Substitutions in an antibody Fv directed against a bacterial DUF2634 domain-containing protein

The binder covers a surface of the DUF2634 domain-containing protein formed by an acidic stretch of helix, the loop that follows it and parts of neighbouring loops. All structures and binding effects described here come from computation, not from experiment.

Target sequence: MTSINTFDLQLTPGELGQQQDLNRVDGRKNLAQAIVNRFYTRRGELTKLGHPSYGSRLYLLMGEPNNIRTRKLAELYIRECLEQESRIAEIKEIRFEPPSRDLDKRNVLLTTIILQPVGESTALNIQLAINL

Starting Fv: VH: DVQLQESGPSLVKPSQTLSLTCSVTGDSRSNRGWSWIRKFPGNRLEYMGYVLNSGLTNYNPSLKSRISITRDTSKNQYYLDLNSVTTEDTATYYCANRNLDYWGQGTLVTVSA VL: DIVLTQSPATLSVTPGNSVSLSCRASQSIDRYLHWYQQKSHESPRLLIKAASTRVSGIPSRFSGSGSGTDFTLSINSVETEDFGMYFCQQGLSDPLTFGGGTKLEIK

Predicted starting complex, target first:
Amino acid sequence: MTSINTFDLQLTPGELGQQQDLNRVDGRKNLAQAIVNRFYTRRGELTKLGHPSYGSRLYLLMGEPNNIRTRKLAELYIRECLEQESRIAEIKEIRFEPPSRDLDKRNVLLTTIILQPVGESTALNIQLAINL
Amino acid sequence: DVQLQESGPSLVKPSQTLSLTCSVTGDSRSNRGWSWIRKFPGNRLEYMGYVLNSGLTNYNPSLKSRISITRDTSKNQYYLDLNSVTTEDTATYYCANRNLDYWGQGTLVTVSA
Amino acid sequence: DIVLTQSPATLSVTPGNSVSLSCRASQSIDRYLHWYQQKSHESPRLLIKAASTRVSGIPSRFSGSGSGTDFTLSINSVETEDFGMYFCQQGLSDPLTFGGGTKLEIK
Repeated sequence: MTSINTFDLQLTPGELGQQQDLNRVDGRKNLAQAIVNRFYTRRGELTKLGHPSYGSRLYLLMGEPNNIRTRKLAELYIRECLEQESRIAEIKEIRFEPPSRDLDKRNVLLTTIILQPVGESTALNIQLAINL
Repeated sequence: DVQLQESGPSLVKPSQTLSLTCSVTGDSRSNRGWSWIRKFPGNRLEYMGYVLNSGLTNYNPSLKSRISITRDTSKNQYYLDLNSVTTEDTATYYCANRNLDYWGQGTLVTVSA
Repeated sequence: DIVLTQSPATLSVTPGNSVSLSCRASQSIDRYLHWYQQKSHESPRLLIKAASTRVSGIPSRFSGSGSGTDFTLSINSVETEDFGMYFCQQGLSDPLTFGGGTKLEIK
């Protein structure tokens, strides 16, 4: 069985257009990757490494229909996971697209997360697909 | 616009459980979790752990299995239990929000026979 | 654990003079270093987040700089209300850790 999780990292306009800002761009990419890693790690998976709380509960949604209840649970699990990340000052928005008319994508939860990193004025936009 | 207040005993005997309450008032809607921090004699601060509103916890490994942080969201209260205390656990205990920008006033807990 | 080393341990200053406080991390923490002030009998107060971002309501005489492993808190023209303890704190990885503090005292 193949679980397809697609991340579309979208940086705000202007942050990639400055060569002298490479360290800042690297820091934002590192944060986005750390967030992705938390989503794809099942909570409890790293217990033997001393990190029993690291990760997310998103895996519990596998097999659920793409309906209002599932999206509310997904938002809860996403917020729970993001709140573990001390580099985030604020979660500005968690948004889900309506279910696709395409039968191959009906059970894919297309998600946009907009958040404010600590100490930055530019929001970080993370787009991902959660296979249900 | 969030206010935190610690409460609990100021004296605990060795081997007992230290139990503290953090009461949160004001507009806490933007805060997703709550932390406990302690300050030892000599000004050393130690981050103890947090509980999220979902109930998810994360503890400093230095406290091993002695620590428990729980919540009662209906009372807007958060609890610290530290088991099997010794005199080394004498400290001022603070609660704070997850991002550590709101802190309680702190409560001194002395562990003594 | 990421260790934060603050220096000096004590800094004596005459009001009106400027000072700099150092915090050094045992490994790179990017810009995720925060500064707190704690006066006698008070709780810690966040001054600077993410190395250089002053929190709303903090006087402009406080400023922060640095990235990676070396960080500085600067206080231009120290006022009498500024005396107390100053702590740095890393916000990159759990467990969060604090520096040992710098005591700013009147000369």

HC and LC denote the binder's heavy and light chains, numbered sequentially along each chain rather than by an antibody convention. Each design is built on and compared with the incumbent, the best design so far.

Design 1 makes LC R31->Q + LC Y32->Q in CDR-L1, where the arginine forms a salt bridge with target E120 and the tyrosine lies against target R87. Predicted affinity is much lower, and no reliable binding arrangement emerges. Glutamine supplies neither a charge nor an aromatic face, so either loss could be responsible.

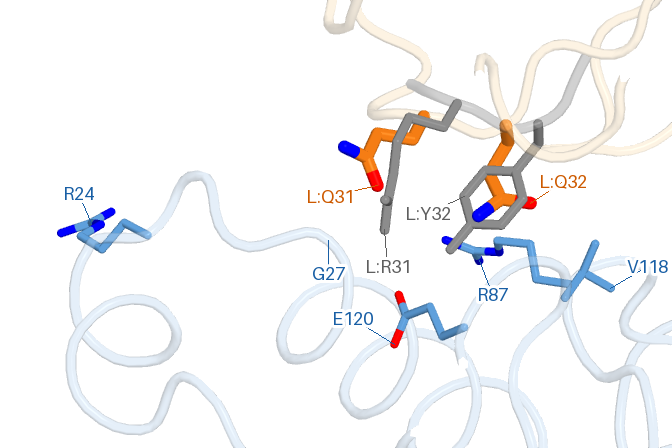
LC R31->Q + LC Y32->Q near target R87 and E120, with old side chains gray, new ones orange and target residues blue. These views use one predicted model apiece and draw its polar contacts as dashes; only those that persist from model to model count as bonds in the text.

Design 2 combines HC T57->I + HC N99->H + LC A50->M. The threonine makes a backbone hydrogen bond to target S53, the asparagine grazes target I88 and A89, and the alanine rests on target V118. The combination is predicted to diminish binding sharply. The complex cannot be modelled with confidence; bulkier side chains may crowd these close approaches.

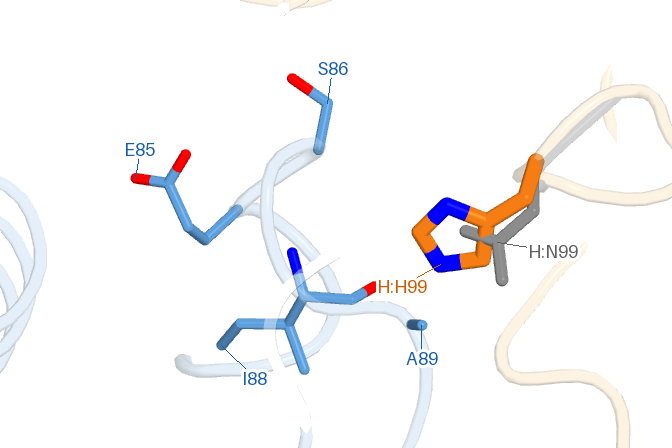
HC N99->H, overlaid on the incumbent's pose, near target I88 and A89.

Design 3 introduces HC N53->T + LC T53->V. The CDR-H2 asparagine has no stable contact, while the CDR-L2 threonine only brushes target G119. Predicted affinity is higher, and this design becomes the incumbent. HC T53 also makes no lasting contact, but LC V53 settles against G119. Exchanging a hydroxyl for a methyl plausibly suits the exposed backbone of a glycine, although the two substitutions are not separated.

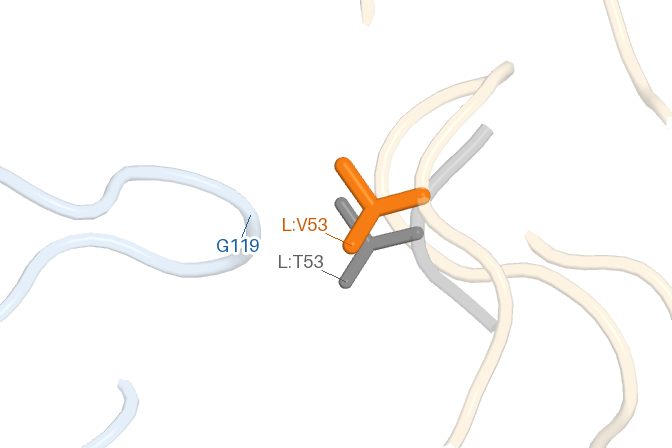
LC T53->V beside target G119.

Design 4 carries HC Y50->G + HC L56->M + LC R31->F. The tyrosine skims target Q84, the leucine contacts target R43, E80 and Q84, and the arginine pairs with target E120 while lying near the like-charged target R24. Predicted affinity falls far below the incumbent's. Methionine keeps the leucine's partners, glycine touches nothing, and phenylalanine meets target R24, G27 and E120. New CDR-H2 hydrogen bonds to target E83 appear, but the lost salt bridge, a lost contact between LC A50 and target V118, or the space left by glycine may outweigh them.

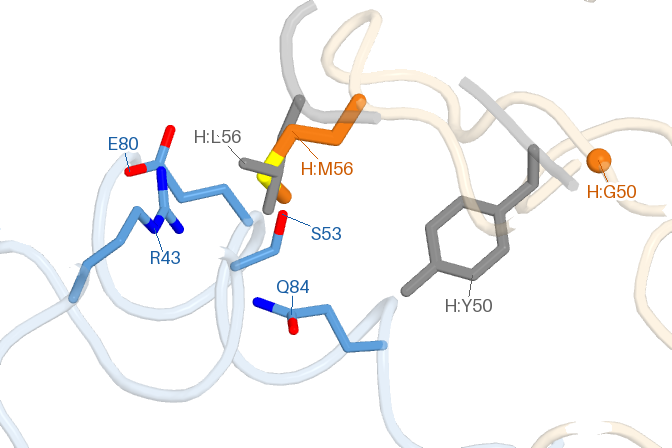
HC L56->M + HC Y50->G with target R43, E80 and Q84.

Design 5 tests HC L56->V + LC A50->P + LC L96->V. These residues respectively contact target R43, E80 and Q84, rest on target V118, and graze target S86. The set is predicted to diminish binding greatly. HC V56 retains only E80 and LC V96 loses contact. Proline reaches target V118 and G119, while LC V53 comes away from G119, suggesting that the rigid ring may disturb CDR-L2.

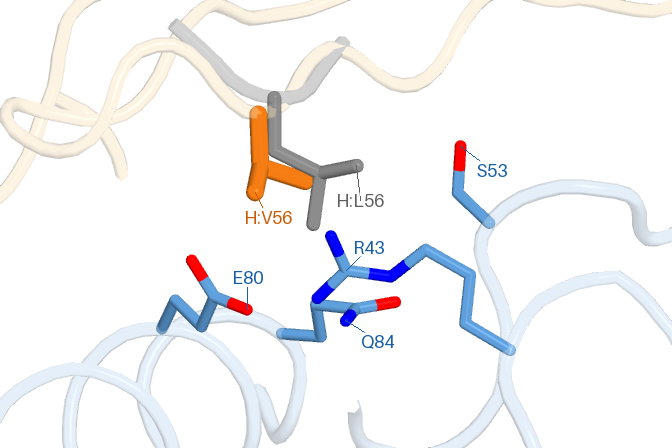
HC L56->V with target R43, E80 and Q84.

Design 6 applies HC N58->K + LC Y32->S + LC V53->I, replacing a marginal contact with target S53, the ring against target R87 and the valine on target G119. Predicted affinity is far lower, with no dependable placement of the Fv. Removal of the tyrosine, shared with design 1, is a plausible cause.

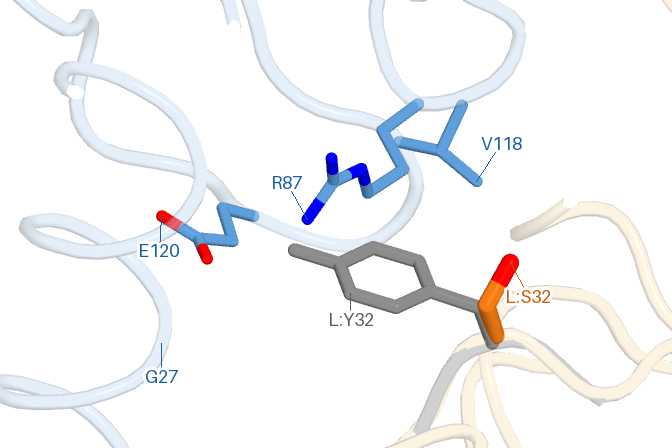
LC Y32->S, overlaid on the incumbent's pose, near target R87.

Design 7 comprises HC T53->D + LC R31->E + LC L96->F. The threonine has no steady partner, the arginine sits between target R24 and E120, and the leucine lightly touches target S86. Here predicted affinity is lower. Aspartate makes no contact, and phenylalanine leans on S86. Glutamate forms a salt bridge with R24 but lies near E120, trading one repulsion for another. The LC gains hydrogen bonds as the HC loses contacts with target R43 and S53, so the Fv may shift to one chain's benefit and the other's cost.

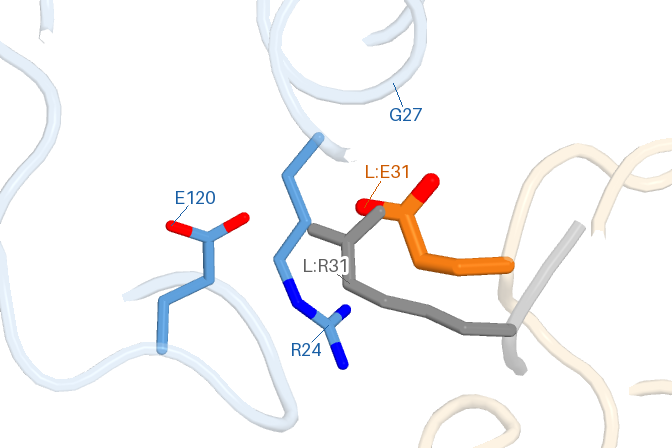
LC R31->E with target R24 and E120.

Design 8 makes HC R32->W + HC L56->D + LC R31->K. HC R32 lies on target E83, HC L56 spans target R43, E80 and Q84, and LC R31 pairs with target E120. A large drop in affinity is predicted, and the binding geometry is uncertain. Lysine preserves the charge, but aspartate would sit near acidic E80 and tryptophan may be too bulky.

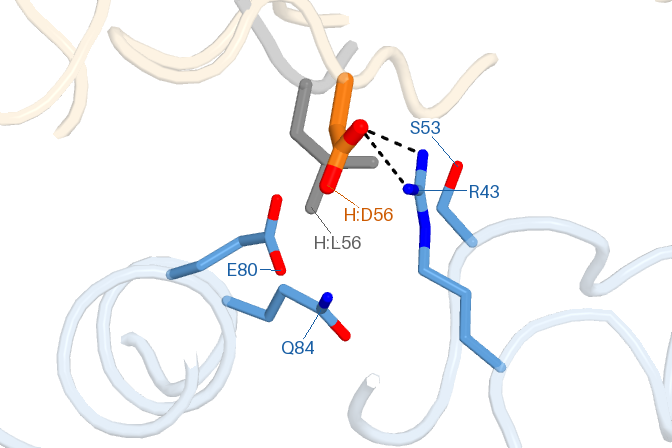
HC L56->D near target R43, E80 and Q84.

Design 9 pairs HC R32->L + HC S54->M, at the CDR-H1 arginine on target E83 and a CDR-H2 serine at the edge of target E80. The pair is predicted to diminish binding severely. No credible complex results, leaving no contacts to explain why.

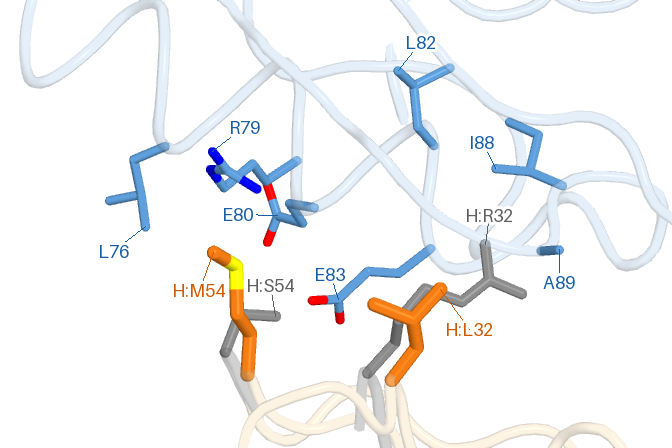
HC R32->L + HC S54->M near target R79, E80, E83 and I88.

Design 10 introduces LC Y32->D + LC H34->V, replacing the ring on target R87 and a histidine that brushes target V118. Predicted affinity is much lower, and the Fv finds no convincing position. Aspartate could in principle pair with R87, but the broad aromatic surface may matter more than opposite charge.

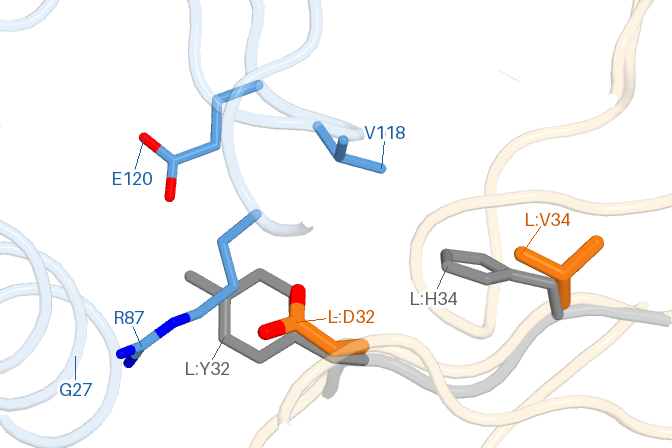
LC Y32->D + LC H34->V, overlaid on the incumbent's pose, near target R87 and V118.

Design 11 combines HC R32->Y + LC Y32->D + LC D94->Q, at residues that contact target E83, contact target R87 and graze target Q84, respectively. These changes are predicted to diminish binding strongly, again without a trustworthy structure. The missing LC tyrosine recurs, so little can be inferred about the other two substitutions.

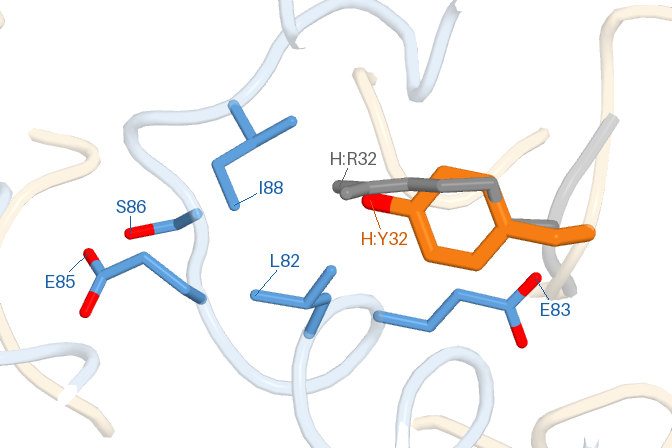
HC R32->Y, overlaid on the incumbent's pose, near target E83 and I88.

Design 12 carries HC R32->L + HC L52->A + HC T57->N. The arginine and leucine both lie against target E83, and the threonine makes the backbone hydrogen bond to target S53. The set is predicted to boost binding and becomes the incumbent. HC L32 reaches hydrophobic target I91 on a strand, HC A52 still touches E83, and HC N57 keeps the backbone bond. HC Y50 gains hydrogen bonds to target Q84 and the E83 backbone, while HC R98 loses its bond to the Q84 backbone. Since design 9 also contains HC L32, context evidently matters; alanine may let the helix sit closer.

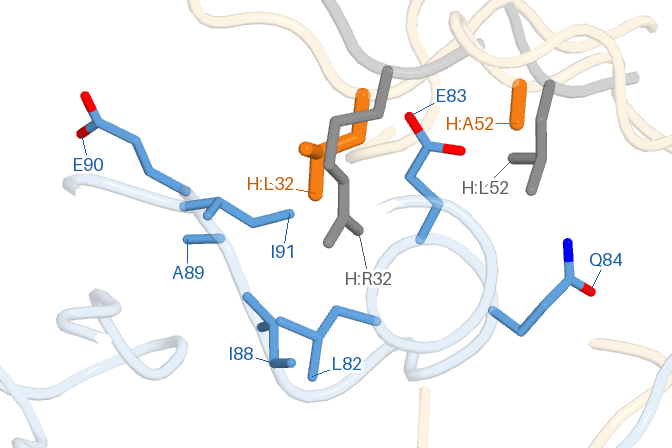
HC R32->L + HC L52->A with target E83, Q84, I88 and I91.

Design 13 tests HC S28->T + HC S54->M + LC D94->Q. HC S28 has no stable contact, HC S54 now touches target E80 and hydrogen-bonds to target E83, and LC D94 grazes target Q84. Predicted affinity is higher, making this the new incumbent. Threonine stays off the target. Methionine lies along target R79, E80 and E83, keeping a backbone bond to E83. Glutamine hydrogen-bonds to target S86, although LC G91 loses its bond there. Wider coverage of the helix and removal of a negative charge near it may both help. HC L32 and M54, the pair from design 9, are thus accommodated in this background.

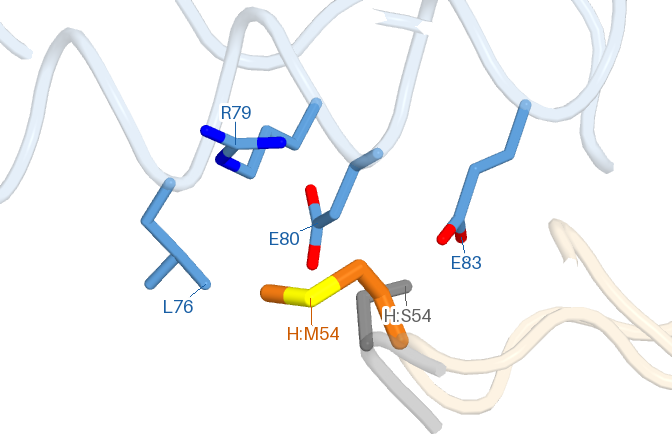
HC S54->M with target R79, E80 and E83.

Design 14 applies HC N57->S + LC Y32->R + LC G91->N. The asparagine has the backbone bond to target S53, the tyrosine covers target R87, and the glycine skims target S86 and R87. Predicted affinity is far lower, and no well-defined complex forms. Besides removing the ring, the arginine would put a positive charge beside R87.

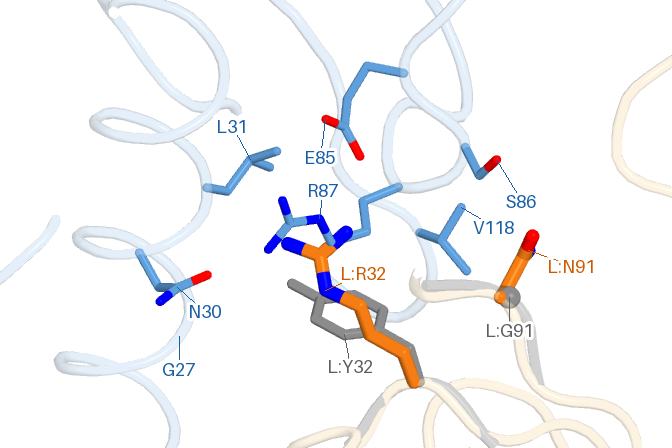
LC Y32->R + LC G91->N, overlaid on the incumbent's pose, near target S86 and R87.

Design 15 comprises HC Y50->H + LC G91->R + LC L96->Y. The tyrosine hydrogen-bonds to target E83 and Q84, while both CDR-L3 residues lightly touch target S86, the glycine also brushing R87. Predicted affinity is essentially unchanged, so the incumbent stays. Histidine loses contact and HC N57 releases target S53, but LC R91 makes a backbone hydrogen bond to S86 and LC Y96 rests against it. Gains and losses may cancel.

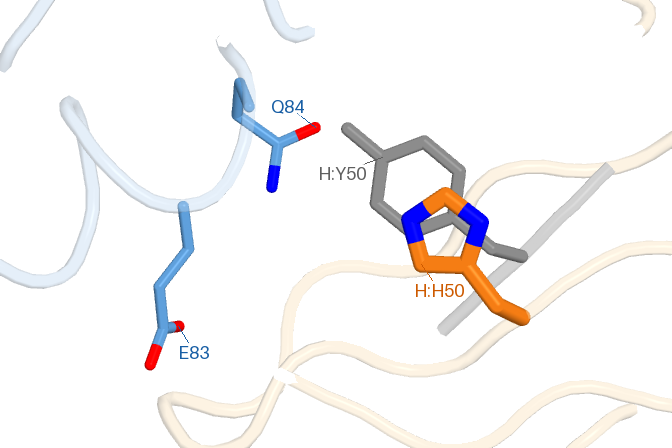
HC Y50->H with target E83 and Q84.

Design 16 makes HC M54->S + HC L56->V + HC N57->S, all in CDR-H2. Methionine covers target R79, E80 and E83, leucine contacts target R43, E80 and Q84, and asparagine has the backbone bond to target S53. Little change in binding is predicted, and the incumbent is retained. HC S54 regains a side-chain hydrogen bond to E83, valine keeps only faint contacts, and the S53 bond persists. This tolerance suggests that the companion substitutions account for much of the loss in designs 5 and 14.

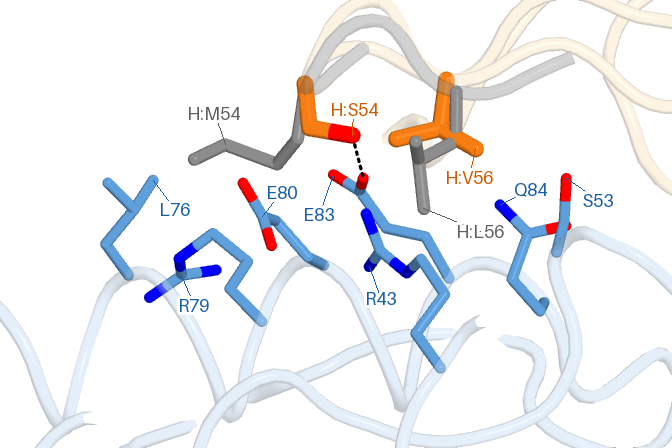
HC M54->S + HC L56->V with target R43, R79, E80, E83 and Q84.

Design 13 is the best overall, with predicted affinity far above that of the starting Fv and a moderately confident modelled interface. It carries HC S28->T + HC R32->L + HC L52->A + HC N53->T + HC S54->M + HC T57->N + LC T53->V + LC D94->Q.

Final Fv: VH: DVQLQESGPSLVKPSQTLSLTCSVTGDTRSNLGWSWIRKFPGNRLEYMGYVATMGLNNYNPSLKSRISITRDTSKNQYYLDLNSVTTEDTATYYCANRNLDYWGQGTLVTVSA VL: DIVLTQSPATLSVTPGNSVSLSCRASQSIDRYLHWYQQKSHESPRLLIKAASVRVSGIPSRFSGSGSGTDFTLSINSVETEDFGMYFCQQGLSQPLTFGGGTKLEIK

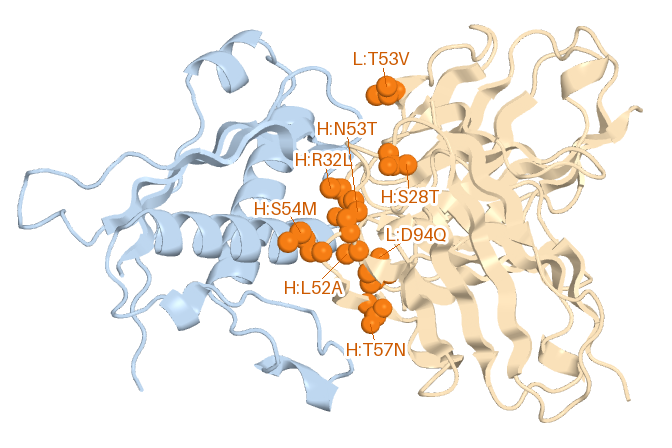
The final complex, with the target pale blue, the binder pale orange and side chains that differ from the start as orange spheres.

With the caveat that no substitution is tested alone, the predictions favor leucine at HC 32 against target I88 and I91, combined with a small residue at HC 52 beside target E83. The helix takes nonpolar contact from HC M54 and L56, although serine and valine together are tolerated, and hydrogen bonds from HC Y50 and N58 at target Q84. HC R98 and N99 bond to the backbone of the following loop, and short polar residues at HC 57 suit the backbone bond to target S53. On the LC, the predictions favor tyrosine at 32 and leucine at 92 on target R87, valine at 53 on target G119, and neutral glutamine at 94 for target S86. They argue most consistently against replacing LC Y32 with a nonaromatic polar or charged residue, and more tentatively against altering LC R31, enlarging LC A50 or placing aspartate at HC 56.